Target, sporulation protein YabP from Bacillota: MEDKIIQILSLENRERLNITGVEKVDNFNDEVVILSTNKGKLTIKGINLTINKLNVDEGKITTNGQINSLIYTENNKEKVGLIKKLFR

Starting design, an 88-residue minibinder: DRAYSYLLAVYPEGDKYILDLEIFIYDKDNLDEPVGPLPMRGIGKSEKQLLKIIETVKNIFRQNKIKYSDKDFELREKGAVVESPINN

Predicted complex (target, then binder):
Amino acid sequence: MEDKIIQILSLENRERLNITGVEKVDNFNDEVVILSTNKGKLTIKGINLTINKLNVDEGKITTNGQINSLIYTENNKEKVGLIKKLFR
Amino acid sequence: DRAYSYLLAVYPEGDKYILDLEIFIYDKDNLDEPVGPLPMRGIGKSEKQLLKIIETVKNIFRQNKIKYSDKDFELREKGAVVESPINN
């Protein structure tokens, strides 16, 4: 399973975005799509954005519209430890 | 082959409209145990945006052959959740 965790992102003409590895759609409307993915949070901003296709098995999403920005951010750095030591 | 069900809530919160969706995936050989839901949240700043969000979800359902009722998308109070039957 983990040997084949490959995220593919393709952007055609700044109008059609395909992305795999999506675990959650945190926010979507016609101006923004925010995804939690296996490679971090992806924020897509644009105009007339739609999610045109969703393959739930693969976490594959196709978004259409005028795409103005694509920004990956690092997800939370999970700090192992200090607060979890307090659980008994 | 796959079967699907969903939990859907469409409600106002503050000055916004929220659509919360979870799609559950079933192996037809094991309908008792879904495989990983894909959670989605749409956030509209107006009824016009909410209608676009709703149409996006309906398109996703049609593309995945997930049967739905238009009544499931009616605006309800927060906490009201529609649960679909399992379908394919």

The site centred on two stretches of YabP, Val22 to Asp30 and Ile51 to Asp57. The binder's third strand paired with the backbone of target Val25 and Phe28, while its helix lay across target Phe28, Ile51 and Leu54. The target's Asp30 and Asp57 flanked this hydrophobic surface. All structures and binding outcomes here came from computation, not experiment.

Each variant was compared with the parent sequence, the best binder design at that point.

## Variant 1

L38M with G42N was predicted to diminish binding sharply. Binder Met38 lacked leucine's contacts with target Val22 and Leu54, and Asn42 pressed against target Phe28, which glycine had only grazed. The binder shifted and its Met40 left that ring, suggesting crowding at position 42.

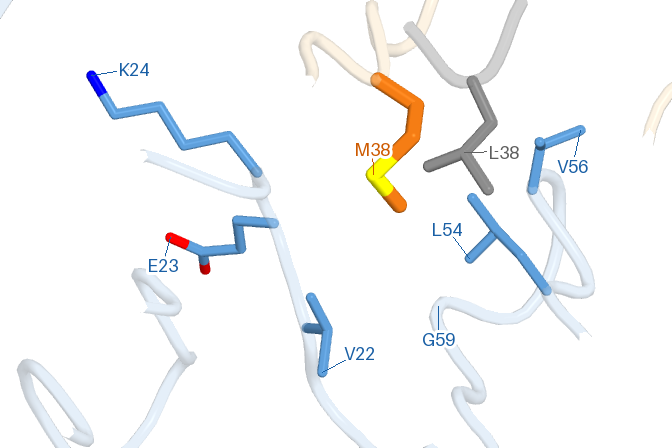
L38M near target Val22, Glu23, Leu54 and Val56, with the old side chain gray, the new one orange and target residues blue. These views use one predicted model apiece and draw its polar contacts as dashes; the text follows the consensus of the predictions, so the two can differ.

## Variant 2

R2G, L38Y and M40Y were expected to give a much weaker binder. Glycine removed the salt bridge to target Asp57. In the binder's third strand, Tyr38 retained only target Val56, and Tyr40 exchanged target Phe28 for Leu54. New backbone hydrogen bonds to target Asn27 apparently did not compensate.

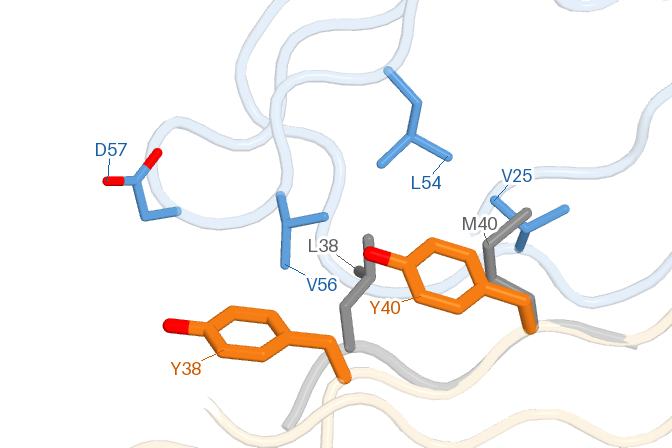
L38Y and M40Y near target Val25, Leu54 and Val56, with the old binder overlaid on the new pose.

## Variant 3

M40K and Q63Y were expected to hurt considerably. Binder Lys40 traded target Phe28 for Leu54, bringing a probably costly charge among hydrophobic side chains. On the binder's helix, Tyr63 touched target Lys53 and Leu54 but lost glutamine's hydrogen bond to the target's Asn52 backbone.

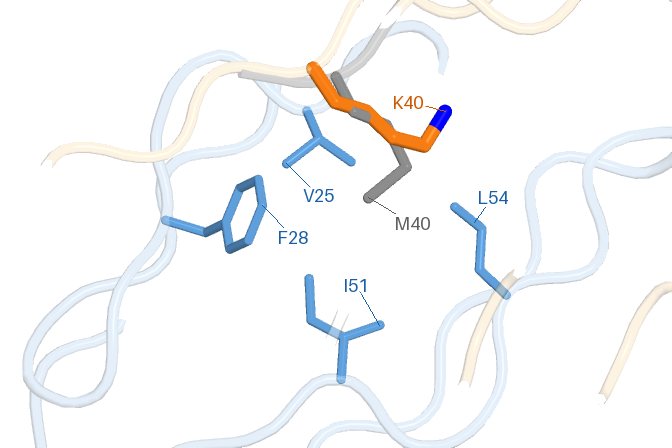
M40K among target Val25, Phe28, Ile51 and Leu54.

## Variant 4

Together, I25F, P39L and R41H were predicted to diminish binding. Binder His41 added a backbone hydrogen bond to target Asn27, and Leu39 reached target Gly81. However, binder Phe25 lost target Asp57, and Leu38 left target Val22 and Glu23, losses that may have outweighed the gains.

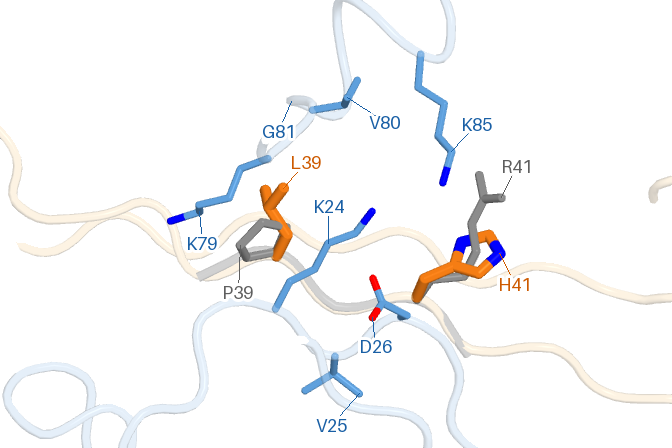
R41H and P39L near target Lys24, Asp26 and Gly81, with the old binder overlaid on the new pose.

## Variant 5

R2K and R41K left predicted binding about the same, and were not kept. Binder Lys2 stayed against target Asp57 without the salt bridge. Binder Lys41 preserved the hydrogen bonds to target Val25 and Phe28, which ran through the backbone.

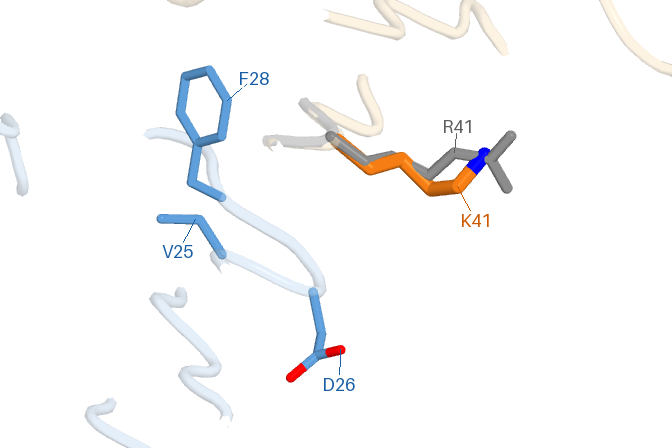
R41K beside target Val25, Asp26 and Phe28.

## Variant 6

The variant with L38E, Q49N and T56I was expected to be a weaker binder. Binder Glu38 only skimmed leucine's former site, plausibly because a carboxylate suited neither the target's hydrophobic Val56 nor its acidic Glu23. On the binder's helix, the shorter Asn49 lost the hydrogen bond to target Asp30, while Ile56 added target Thr50.

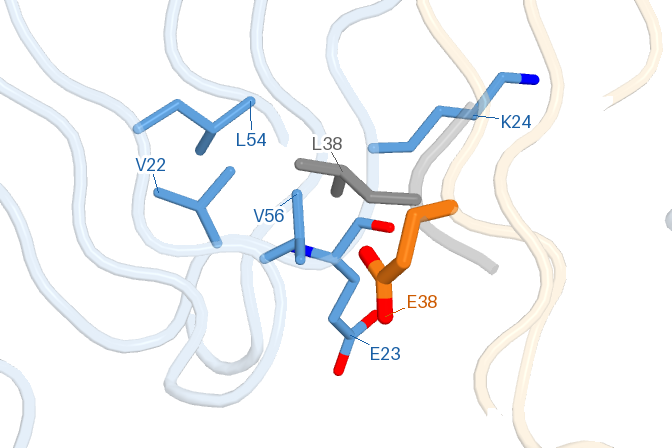
L38E near target Val22, Glu23 and Val56.

## Variant 7

P37E, L38M and K65R were predicted to boost binding, and all entered the parent sequence. Binder Met38 kept target Glu23, Leu54 and Val56 but lost Val22. Binder Glu37 brushed target Glu23, the loop residue Arg65 stayed off the interface, and Arg2 gained packing against target Asp57. These small changes did not clearly explain the gain, though Met38's presence here pointed to G42N as the likelier problem in variant 1.

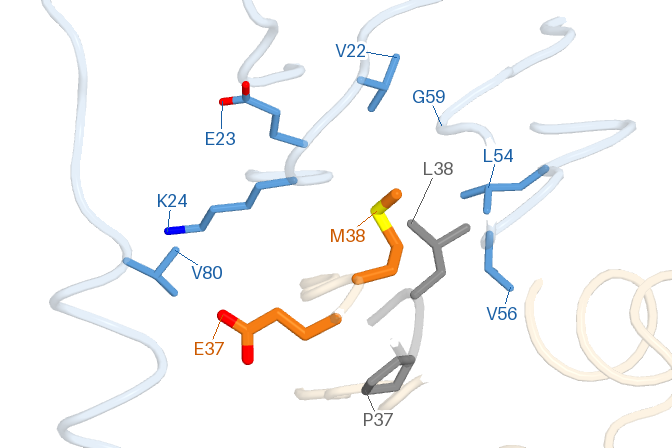
L38M and P37E near target Glu23, Leu54 and Val56.

## Variant 8

K16L, E37P and M38F were expected to make little difference, so the parent sequence stood. The larger binder Phe38 added target Val22 and Val25, while Ile25 lost target Asp57. Binder Leu16 and Pro37 made no lasting contact. Wider coverage brought no evident benefit.

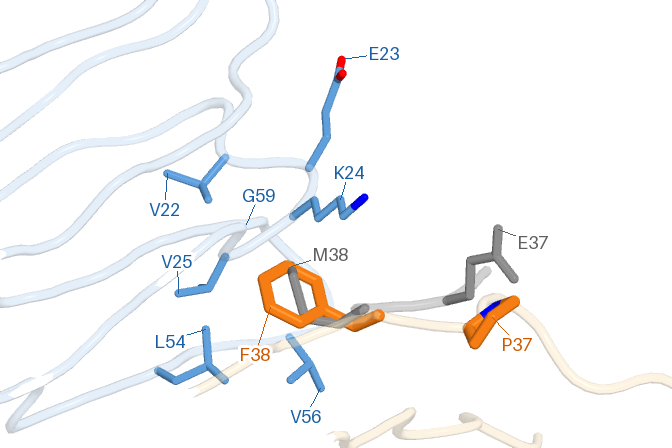
M38F and E37P near target Val22, Val25, Leu54 and Val56.

## Variant 9

E22D, R41K and I43L were predicted to diminish binding greatly. The binder could not be placed reliably, so contacts offered no explanation. R41K had been tolerated earlier, casting suspicion on the other mutations, perhaps especially I43L, since binder Ile43 had engaged target Asn27, Phe28 and Asn29.

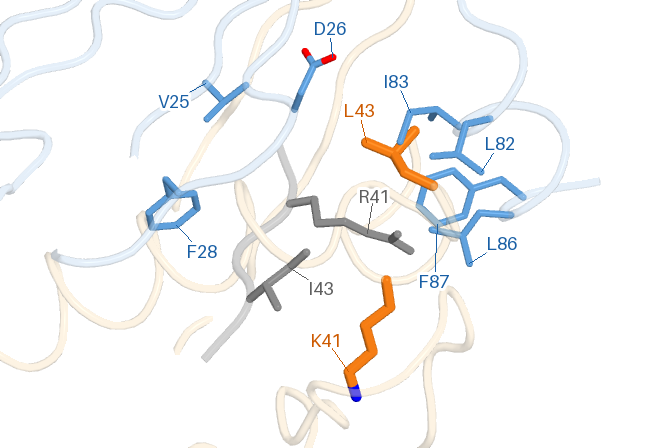
R41K and I43L near target Val25, Asp26 and Phe28, with the variant overlaid on the earlier pose.

## Variant 10

I25M with K52Y was expected neither to help nor to hurt, and was set aside. Binder Met25 retained target Val56 and Asp57. Binder Tyr52 gave up the salt bridge to target Asp30 but hydrogen-bonded to the backbone of target Asn48 and Leu49, possibly an even trade.

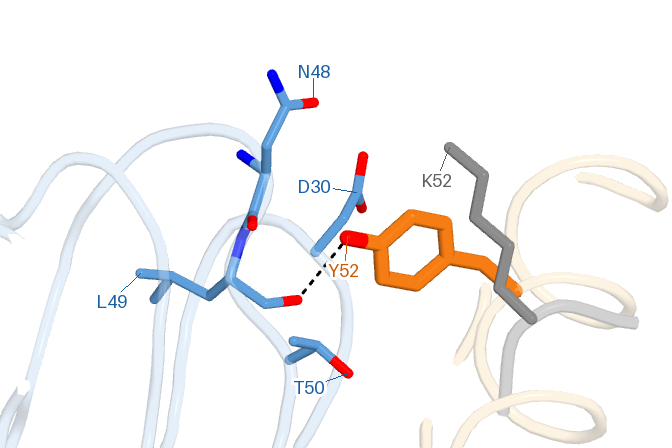
K52Y beside target Asp30, Asn48, Leu49 and Thr50.

## Variant 11

Pairing K52Y with T56F was expected to produce a far weaker binder. Binder Tyr52 now hardly reached target Asp30, and Phe56 spread from target Phe28 onto Asn29 and Thr50. Binder Ile43 lost its backbone pairing with target Phe28. As K52Y had been tolerated, the bulk of the new phenylalanine was the likelier cause.

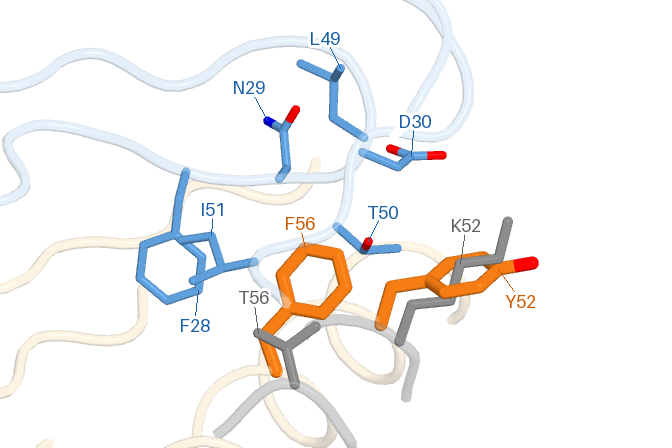
T56F and K52Y near target Phe28, Asn29, Asp30 and Thr50.

## Variant 12

With R2K, E22I and R41K, predicted binding was essentially unchanged, and none was retained. Binder Lys2 only grazed target Asp57, while Lys41 maintained the strand pairing. Binder Ile22 made new contacts with target Ile83 and Lys84, which may have offset the lost salt bridge.

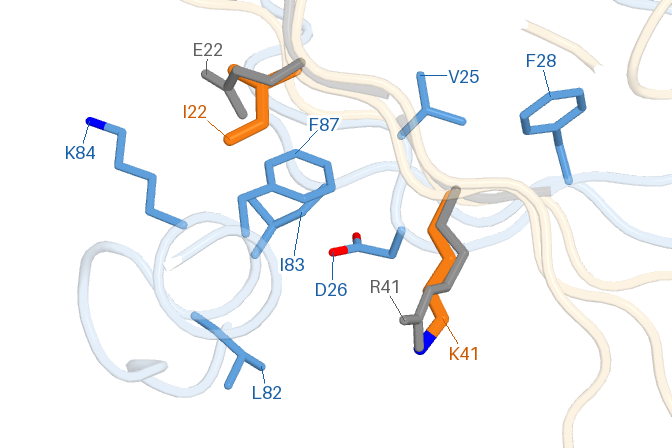
R41K and E22I near target Val25, Phe28, Ile83 and Lys84.

## Variant 13

E13D, D29S and M38R were expected to give a comparable binder and were not adopted. Binder positions 13 and 29 remained off the interface. Binder Arg38 lost target Glu23 and Leu54, but lay against target Val56 and hydrogen-bonded to its backbone, perhaps compensating.

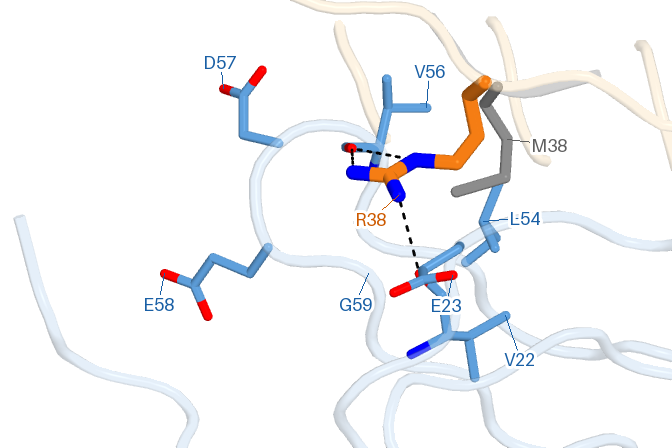
M38R near target Glu23, Leu54, Val56 and Asp57.

## Variant 14

R2N, M38V and G42M were expected to hurt. Binder Asn2 reduced the salt bridge with target Asp57 to a hydrogen bond, and the short Val38 reached only target Val56. Binder Met42 met target Phe28 while Met40 lost it, echoing variant 1 and again suggesting little room beyond glycine.

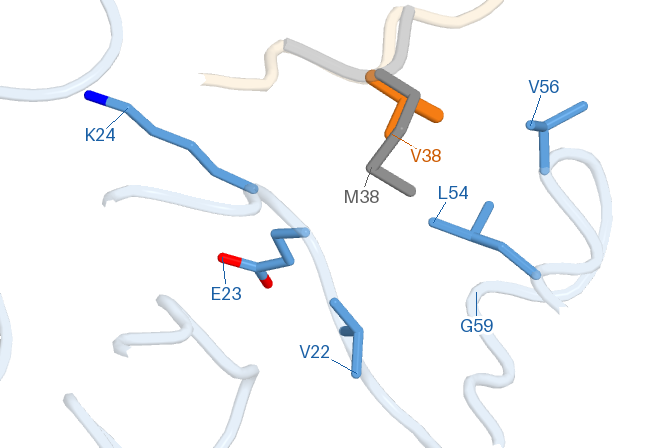
M38V near target Glu23, Leu54 and Val56.

## Variant 15

R2E plus R41Y was predicted to diminish binding. Binder Glu2 put a negative charge beside target Asp57, probably replacing attraction with repulsion. The strand pairing also changed: binder Tyr41 and Ile43 gained backbone hydrogen bonds to target Asn27, but Ile43 lost its bond to target Phe28.

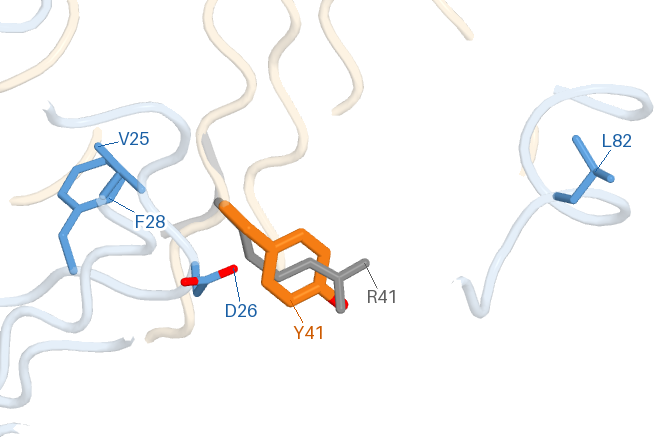
R41Y beside target Val25, Asp26 and Phe28.

## Variant 16

I25M, M40Q and Q63H had little predicted effect and were not carried forward. Binder Met25 kept isoleucine's partners, His63 lost the hydrogen bond to target Asn52, and Gln40 held target Val25 but released Phe28 and Leu54. Lost contacts alone therefore seemed unlikely to explain variants 2 and 3, where bulk or charge may have mattered more.

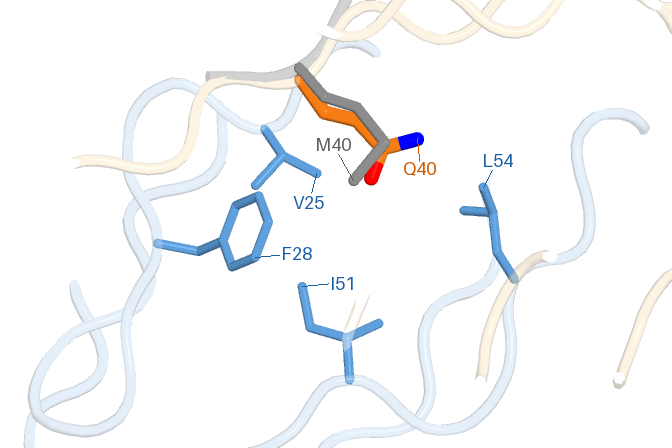
M40Q among target Val25, Phe28, Ile51 and Leu54.

## Variant 17

E22G, R41A and Q63M were expected to yield a weaker binder. Binder Ala41 kept the backbone pairing, Gly22 lightly touched target Ile83 and Phe87, and Met63 lost the hydrogen bond to target Asn52. That loss had just been tolerated, so the contacts left the result unexplained; glycine and alanine may have destabilised their strands.

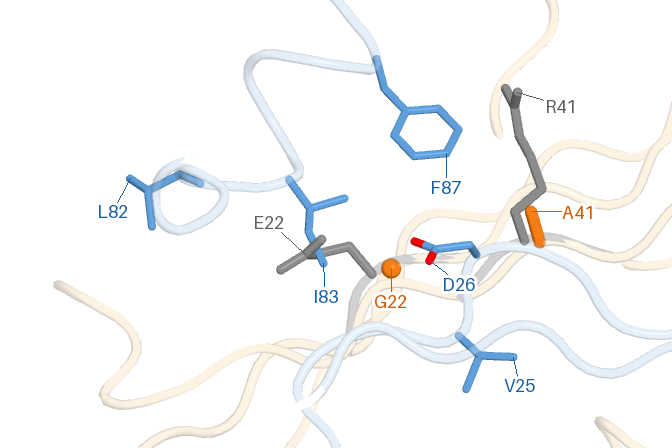
R41A and E22G near target Val25, Asp26, Ile83 and Phe87.

## Variant 18

L21V and Q49R were predicted to boost binding, and both were kept. On the binder's helix, Arg49 replaced a hydrogen bond to target Asp30 with a salt bridge, while Lys52 relinquished its own bridge. Binder position 21 had no persistent target contact before or after. The new charge pair was a plausible cause, though neither mutation was tested alone.

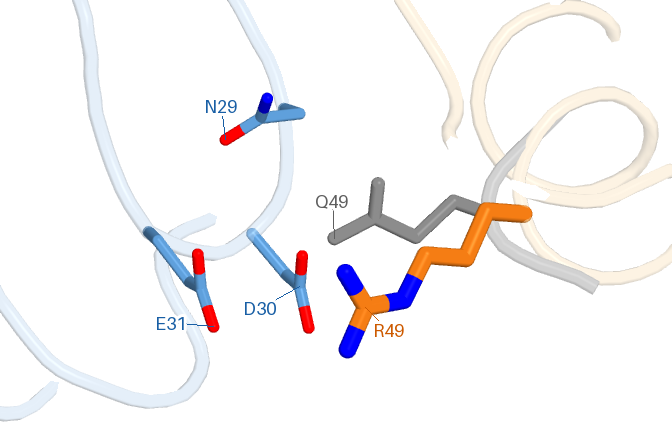
Q49R beside target Asn29, Asp30 and Glu31.

## The final design

Variant 18 was the best overall. Carrying L21V, P37E, L38M, Q49R and K65R, it was expected to be a much stronger binder than the starting design.

Final sequence: DRAYSYLLAVYPEGDKYILDVEIFIYDKDNLDEPVGEMPMRGIGKSEKRLLKIIETVKNIFRQNRIKYSDKDFELREKGAVVESPINN

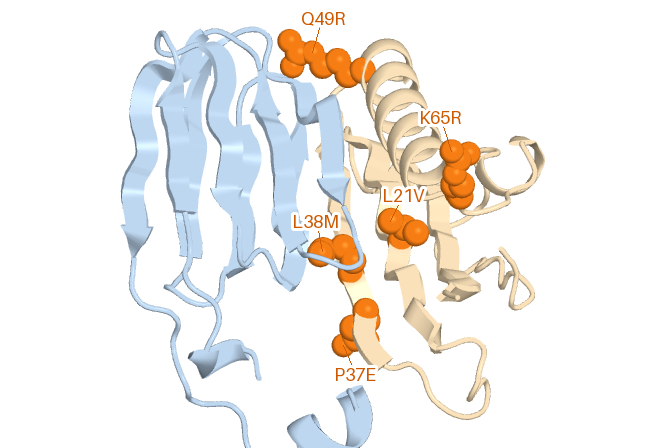
The final complex, with the target pale blue, the binder pale orange and side chains changed from the start as orange spheres.

## What YabP wanted from a binder

The predictions favored backbone pairing from binder positions 39, 41 and 43 to target Val25 and Phe28, surrounded by hydrophobic side chains. Binder Met40, Ile53, Thr56 and Val57 covered target Phe28, while Ile25, Met38 and Ile60 covered target Leu54 and Val56. Binder Gln63 and Asn64 added hydrogen bonds to the target backbone. Methionine, phenylalanine and arginine all served at binder position 38, as did lysine at 41.

At the edges, the predictions favored positive charge: binder Arg2 against target Asp57 and Arg49 against target Asp30, joined in the final model by binder Lys45 against target Glu31.

The binder choices to avoid were inferred from combined mutations. Weaker predicted binding accompanied glutamate, glycine or asparagine at 2, glutamate, valine or tyrosine at 38, lysine or tyrosine at 40, and larger side chains in place of Gly42 or Thr56, both beside target Phe28.